Researcher: A protein surface that mixes oily side chains with charged ones poses a chemical problem: a binder must cover the first without stranding the second away from water. Here the surface belongs to ribosomal protein uL23 of Listeria monocytogenes, and the binder is a nanobody.

The target sequence is: MDARDIIKRPVVTEESTSILDDKKYTFEVDTRATKTQVKYAVEEIFDVKVAKVNVMNYKGKLKRMGRYAGYTNKRRKAIVTVTADSKEIQFFEV

The starting nanobody is: EVQLVESGGGLVQPGGSLTLSCAASGFTFSTSVMAWYRQAPGKKRELVAGISSDGRAAYMDSVKGRFTISRDNAKNSVYLQMNSLRAEDTAVYYCARNLNKGILTPAFADSWGQGTLVTVSS

Structure prediction before any mutation:
Amino acid sequence: MDARDIIKRPVVTEESTSILDDKKYTFEVDTRATKTQVKYAVEEIFDVKVAKVNVMNYKGKLKRMGRYAGYTNKRRKAIVTVTADSKEIQFFEV
Amino acid sequence: EVQLVESGGGLVQPGGSLTLSCAASGFTFSTSVMAWYRQAPGKKRELVAGISSDGRAAYMDSVKGRFTISRDNAKNSVYLQMNSLRAEDTAVYYCARNLNKGILTPAFADSWGQGTLVTVSS
Repeated sequence: MDARDIIKRPVVTEESTSILDDKKYTFEVDTRATKTQVKYAVEEIFDVKVAKVNVMNYKGKLKRMGRYAGYTNKRRKAIVTVTADSKEIQFFEV
Repeated sequence: EVQLVESGGGLVQPGGSLTLSCAASGFTFSTSVMAWYRQAPGKKRELVAGISSDGRAAYMDSVKGRFTISRDNAKNSVYLQMNSLRAEDTAVYYCARNLNKGILTPAFADSWGQGTLVTVSS
């Protein structure tokens, strides 16, 4: 799985912004991505060293579409901690 | 077919100025994030500047205050005004569409042009 497929976008919220001083960065990632895949993808994309990855799964909302029901908007997030000697990750947001 | 054509490169003396242009076609330019990257010989391609669809710009630190990125959505064009050029600015400059609105590293650039050479020589 290509690094660009693993790391989808930064997650910028009050919560994620509050931990930037600890060099912790939050990303939405592929729902199938492992911690190891996220680590290497972030290291490749941003040219940093990753100390730790925590992942979280979100099932989204249950919806009914005709005769079937399923969860929509399934998401996986990762909080990536970079090493102290790594450069800061810079985001550009629209 | 996505096409990006860079122009405006050349030989300049240190302290000089150049304006790079990039003509885009084959995609919806007005909603795309665009960026300029550069690659010096023997080095990795690096971000120079990026610009959002509504004109918000970000710059690498070494070019802040010297370079200005701009866009003209009516002409499907992106520009890089380069002032106070230094020898370390010598590189092939590439225009690219960036697929990730929040991450501007070359890893998320899609569809590269051929590049335009900028040489700053004393």

Modeller: All the structures and binding outcomes we discuss are computed, and none is measured. Numbering runs sequentially along each chain, with no antibody scheme. Every change is in the binder, whose three recognition loops are CDR1, CDR2 and CDR3, and is judged against the best design so far.

Researcher: The first trial is G50E in CDR2, where the glycine only grazes target Phe92. Should I expect it to boost binding?

Modeller: No, expect a decline. The variant has no reliable predicted placement on the target. Glutamate may bring too much bulk or charge near the aromatic ring, but no contacts confirm that. The starting design stays.

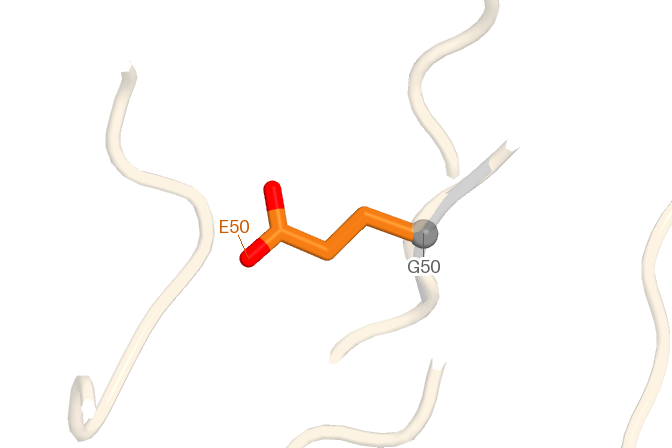
G50E, with the old binder laid onto the new pose; close-ups show the old side chain in gray, the new one in orange and any target residues in blue. Each close-up shows one of several predicted models, with close polar atoms joined by dashes; the text goes by what most predictions agree on, which may be fewer bonds.

Researcher: In CDR3, Gly102 makes a backbone-to-backbone hydrogen bond with target Phe92. True or false: G102E would outperform the starting design.

Modeller: True, it is predicted to outperform it. Glutamate keeps that bond and also rests against target Pro10, probably supplying contact surface that glycine lacks. G102E is carried forward.

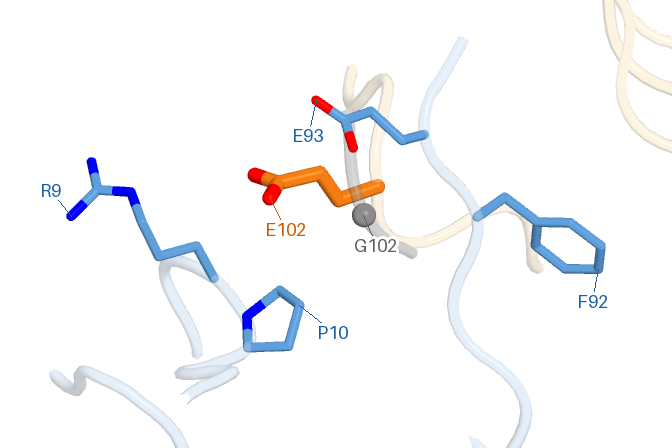
G102E with target Arg9, Pro10, Phe92 and Glu93.

Researcher: Thr105 in CDR3 touches target Ile45 and Phe46 and hydrogen-bonds to the Ile45 backbone. Does T105W raise, lower or preserve binding?

Modeller: It lowers predicted binding, and no dependable complex emerges. Tryptophan removes the hydroxyl and is probably too large for this spot. The change is dropped.

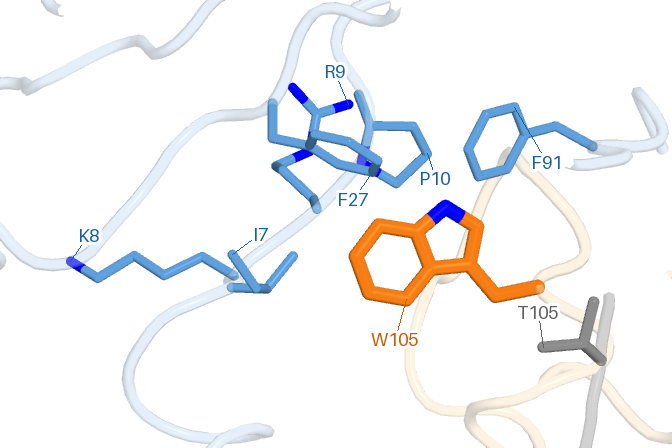
T105W, with the old binder laid onto the new pose, near target Lys8, Arg9, Pro10 and Phe27.

Researcher: Next come A57T and A58V in CDR2, together with T105S. Ala57 grazes target Val94, Ala58 lies against target Phe92, and Thr105 has the contacts just described. Should I expect a boost?

Modeller: Yes, a slight boost is predicted, and all three are kept. Val58 spans target Gln90, Phe91 and Phe92, while Thr57 only brushes Phe92. Ser105 keeps the hydrogen bond and contact with target Ile45 but leaves Phe46. Elsewhere, binder Asp61 hydrogen-bonds to target Gln90, and target Arg9 gains a salt bridge with binder Glu102 and contact with binder Ile103. The broader interface may help, but no single change can take the credit.

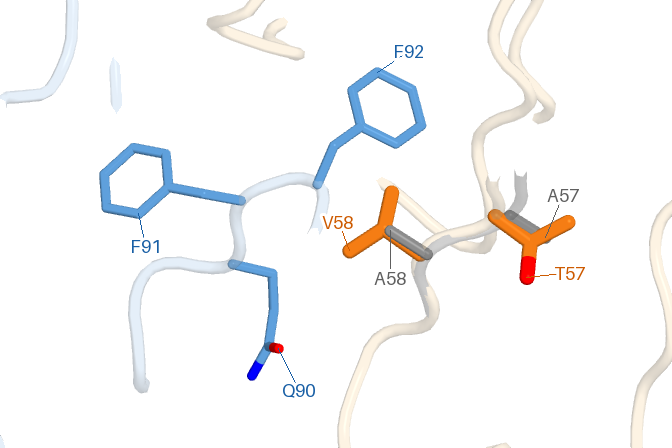
A58V and A57T, with the old binder laid onto the new pose, beside target Gln90, Phe91 and Phe92.

Researcher: Leu104 in CDR3 leans on target Phe92. True or false: L104P would outperform the best design so far.

Modeller: True, it is expected to bind better, and it is carried forward. Proline still meets Phe92. Binder Thr57 gains a backbone-to-backbone hydrogen bond with target Glu93, although binder Glu102 loses its salt bridge. Proline restricts the backbone, so it may hold the loop in a useful shape while offering the ring a nonpolar face.

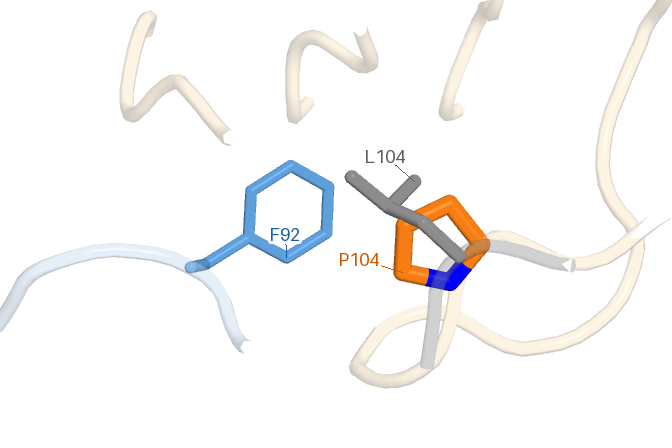
L104P with target Phe92.

Researcher: Asn100 in CDR3 hydrogen-bonds to the backbone of target Lys8. Does N100H raise, lower or preserve binding?

Modeller: It lowers it in the prediction, so asparagine stays. Histidine keeps the bond and adds contact with target Arg9. Other contacts appear too, but the binder loses a salt bridge to target Asp47 and hydrogen bonds to target Glu93 and Gln90. Accommodating the ring may shift the binder at the expense of these more distant links.

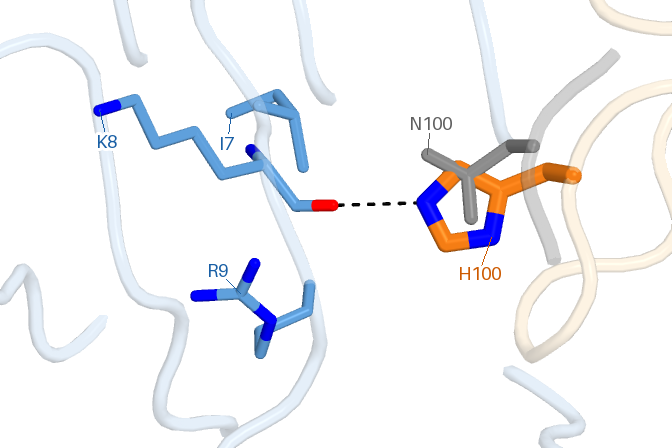
N100H with target Ile7, Lys8 and Arg9.

Researcher: Ile103 in CDR3 nestles among target Arg9, Pro10, Phe27 and Phe46. Should I expect I103E to boost binding?

Modeller: No, expect a large decline. The binder sits differently, and the glutamate finds no lasting contact. Despite the nearby arginine, this patch is mostly nonpolar and probably cannot repay the cost of stripping water from a carboxylate. Isoleucine stays.

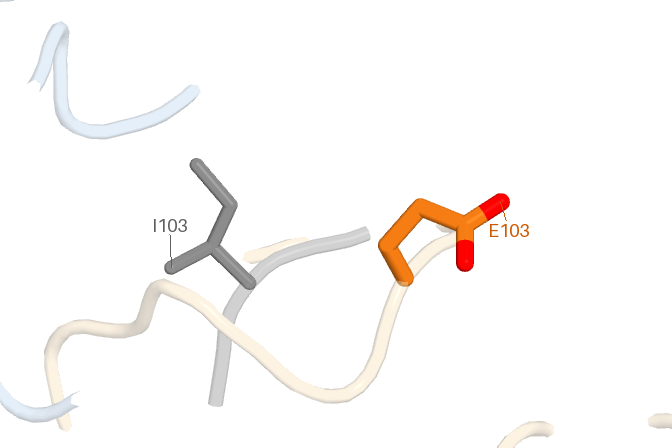
I103E, with the old binder laid onto the new pose.

Researcher: Now V33L in CDR1 comes with two reversions, V58A and E102G. Val33 touches target Phe92, Val58 covers target Gln90 through Phe92, and Glu102 lies along target Arg9 and Pro10. True or false: this variant would outperform the best design so far.

Modeller: False, it is predicted to underperform by a wide margin and is discarded. Leu33 and Ala58 touch only target Phe92, while Gly102 skims Pro10 and Phe92 on the target. Binder Asn100 also loses its bond to target Lys8. A loosened CDR3 is plausible, but this trial cannot separate the three changes.

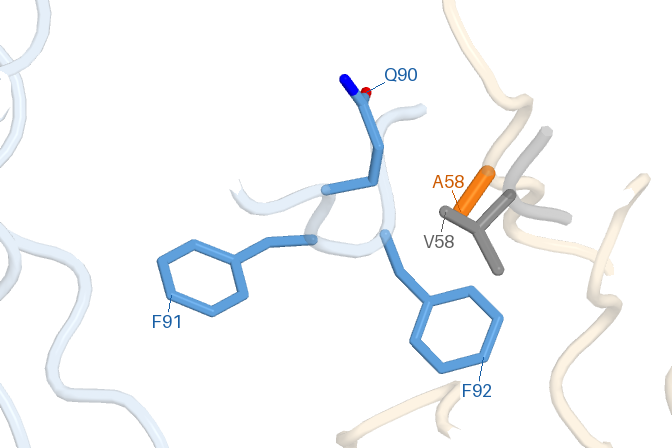
V58A, one of this trial's three changes, with target Gln90, Phe91 and Phe92.

Researcher: Take V58A alone, replacing the valine that covers those same three target residues. Does it raise, lower or preserve binding?

Modeller: It roughly preserves predicted binding, and valine stays. Alanine reaches only target Phe92, so valine's extra contacts seem to matter little. The preceding decline therefore probably involves V33L, E102G or the combination of changes.

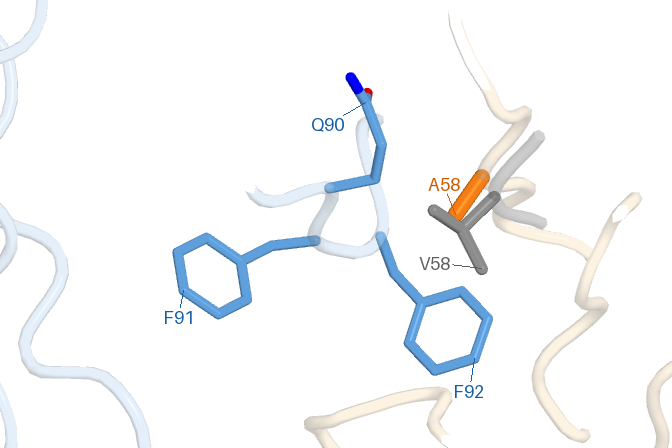
V58A with target Gln90, Phe91 and Phe92.

Researcher: Back at binder Ile103, among target Arg9, Pro10, Phe27 and Phe46, should I expect a boost from I103W?

Modeller: No, expect a steep decline, with no trustworthy bound arrangement. The change is rejected. Tryptophan is hydrophobic, but much larger and flatter than isoleucine. Together with the glutamate result, this suggests that the patch selects for shape as well as nonpolar character.

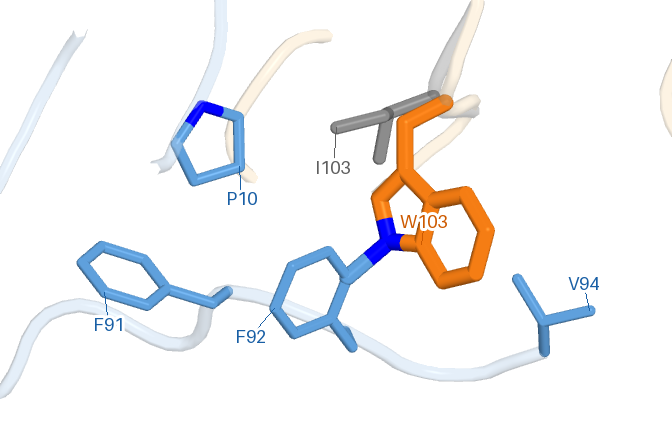
I103W, with the old binder laid onto the new pose, near target Pro10, Phe91, Phe92 and Val94.

Researcher: V58T puts a hydroxyl where valine meets target Gln90, Phe91 and Phe92. True or false: it would outperform the best design so far.

Modeller: False, the two are predicted to roughly tie, so valine remains. Threonine touches target Phe92 and hydrogen-bonds to the Phe91 backbone, while binder Lys44 loses its salt bridge to target Asp47. Gains and losses may cancel, and a new hydrogen bond often just replaces one with water.

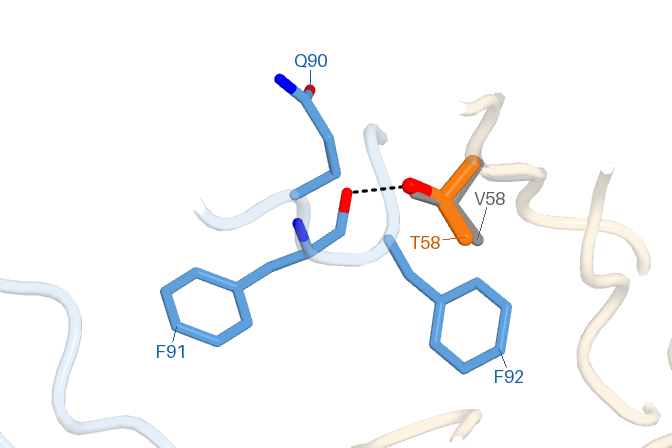
V58T with target Gln90, Phe91 and Phe92.

Researcher: G50W, S52H and T57W arrive together in CDR2. Gly50 grazes target Phe92, Ser52 rests on it, and Thr57 pairs its backbone with that of target Glu93. Does the set raise, lower or preserve binding?

Modeller: It lowers predicted binding sharply and is dropped. The binder cannot be placed with confidence. Three rings replacing small residues may crowd this face, though the blame cannot be divided among them.

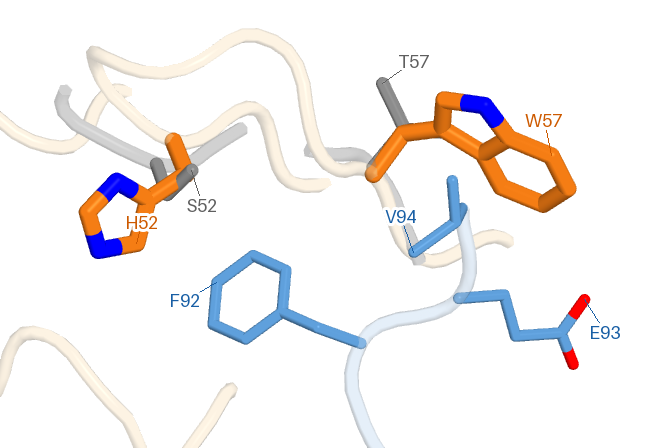
T57W and S52H with target Phe92, Glu93 and Val94.

Researcher: Consider V33N, R56N and A107F, one in each loop. Val33 contacts target Phe92, Arg56 contacts target Phe92 and Glu93, and Ala107 contacts target Ile45. Should I expect a boost?

Modeller: No, expect a large decline, so none is kept. Phe107 spreads over target Ala3, Arg4, Glu44 and Ile45, and Asn33 still meets target Phe92, but Asn56 hardly reaches the arginine's partners. Binder Thr57 loses its backbone bond, and binder Asp54 approaches target Glu93, bringing two negative charges together. Disturbance around CDR2 may outweigh the added contacts, though no change is isolated.

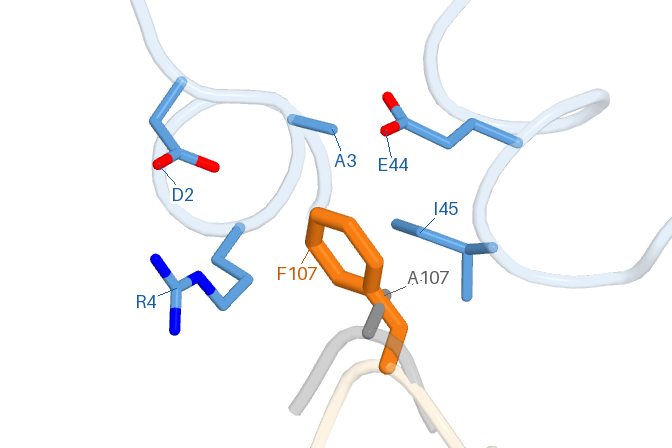
A107F with target Asp2, Ala3, Arg4, Glu44 and Ile45.

Researcher: V58I lengthens the side chain lying over target Gln90, Phe91 and Phe92. True or false: it would outperform the best design so far.

Modeller: False, they come out about level in the prediction, and valine stays. Isoleucine touches target Gln90 and Phe92, while polar contacts elsewhere trade places. The position seems tolerant of modest differences in size.

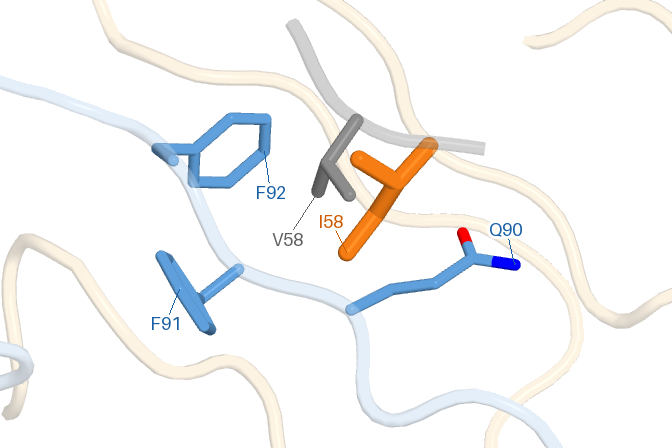
V58I with target Gln90, Phe91 and Phe92.

Researcher: Arg56 in CDR2 lies against target Phe92 and Glu93. Does R56Y raise, lower or preserve binding?

Modeller: It greatly lowers predicted binding and leaves no convincing complex, so arginine stays. A long, flexible, positive side chain may suit this aromatic and acidic stretch better than a rigid neutral ring, although no salt bridge from Arg56 is modelled.

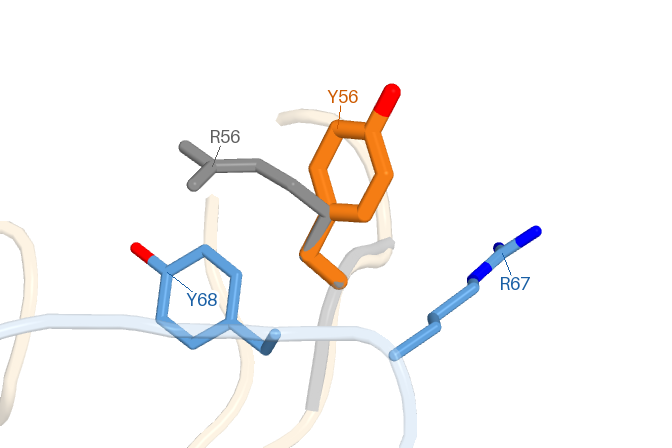
R56Y, with the old binder laid onto the new pose, near target Arg67 and Tyr68.

Researcher: Which design is best overall?

Modeller: The one carrying A57T, A58V, G102E, L104P and T105S. It is predicted to bind far better than the start, with moderate confidence in the interface.

Its sequence is: EVQLVESGGGLVQPGGSLTLSCAASGFTFSTSVMAWYRQAPGKKRELVAGISSDGRTVYMDSVKGRFTISRDNAKNSVYLQMNSLRAEDTAVYYCARNLNKEIPSPAFADSWGQGTLVTVSS

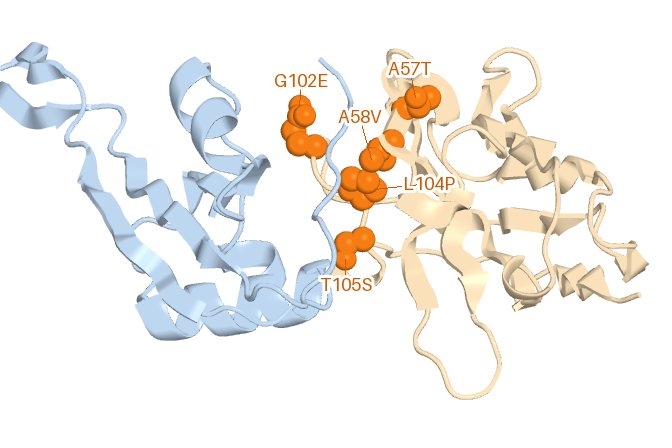
The whole final complex, with the target pale blue, the binder pale orange and the side chains that differ from the start as orange spheres.

Researcher: What does this target want from a binder?

Modeller: The predictions favor a close fit at two nonpolar areas. The patch of target Pro10, Phe27 and Phe46 takes a medium-sized aliphatic side chain, binder Ile103. Target Phe92 is surrounded by binder Val33, Ser52, Arg56, Val58 and Pro104, with proline favored over leucine at 104 and arginine over tyrosine at 56. Position 58 is forgiving, as alanine, valine, threonine and isoleucine fare alike.

Around these areas, the predictions favor binder Glu102 over glycine beside target Pro10, and small polar side chains that bond to the target's backbone: Asn100 to target Lys8 and Ser105 to target Ile45.

They disfavor glutamate at binder positions 50 and 103, tryptophan at 103 and 105, histidine at 100, and several bulky rings together in CDR2. Extra contact at one residue appears to be a poor bargain when it unsettles the rest of the interface.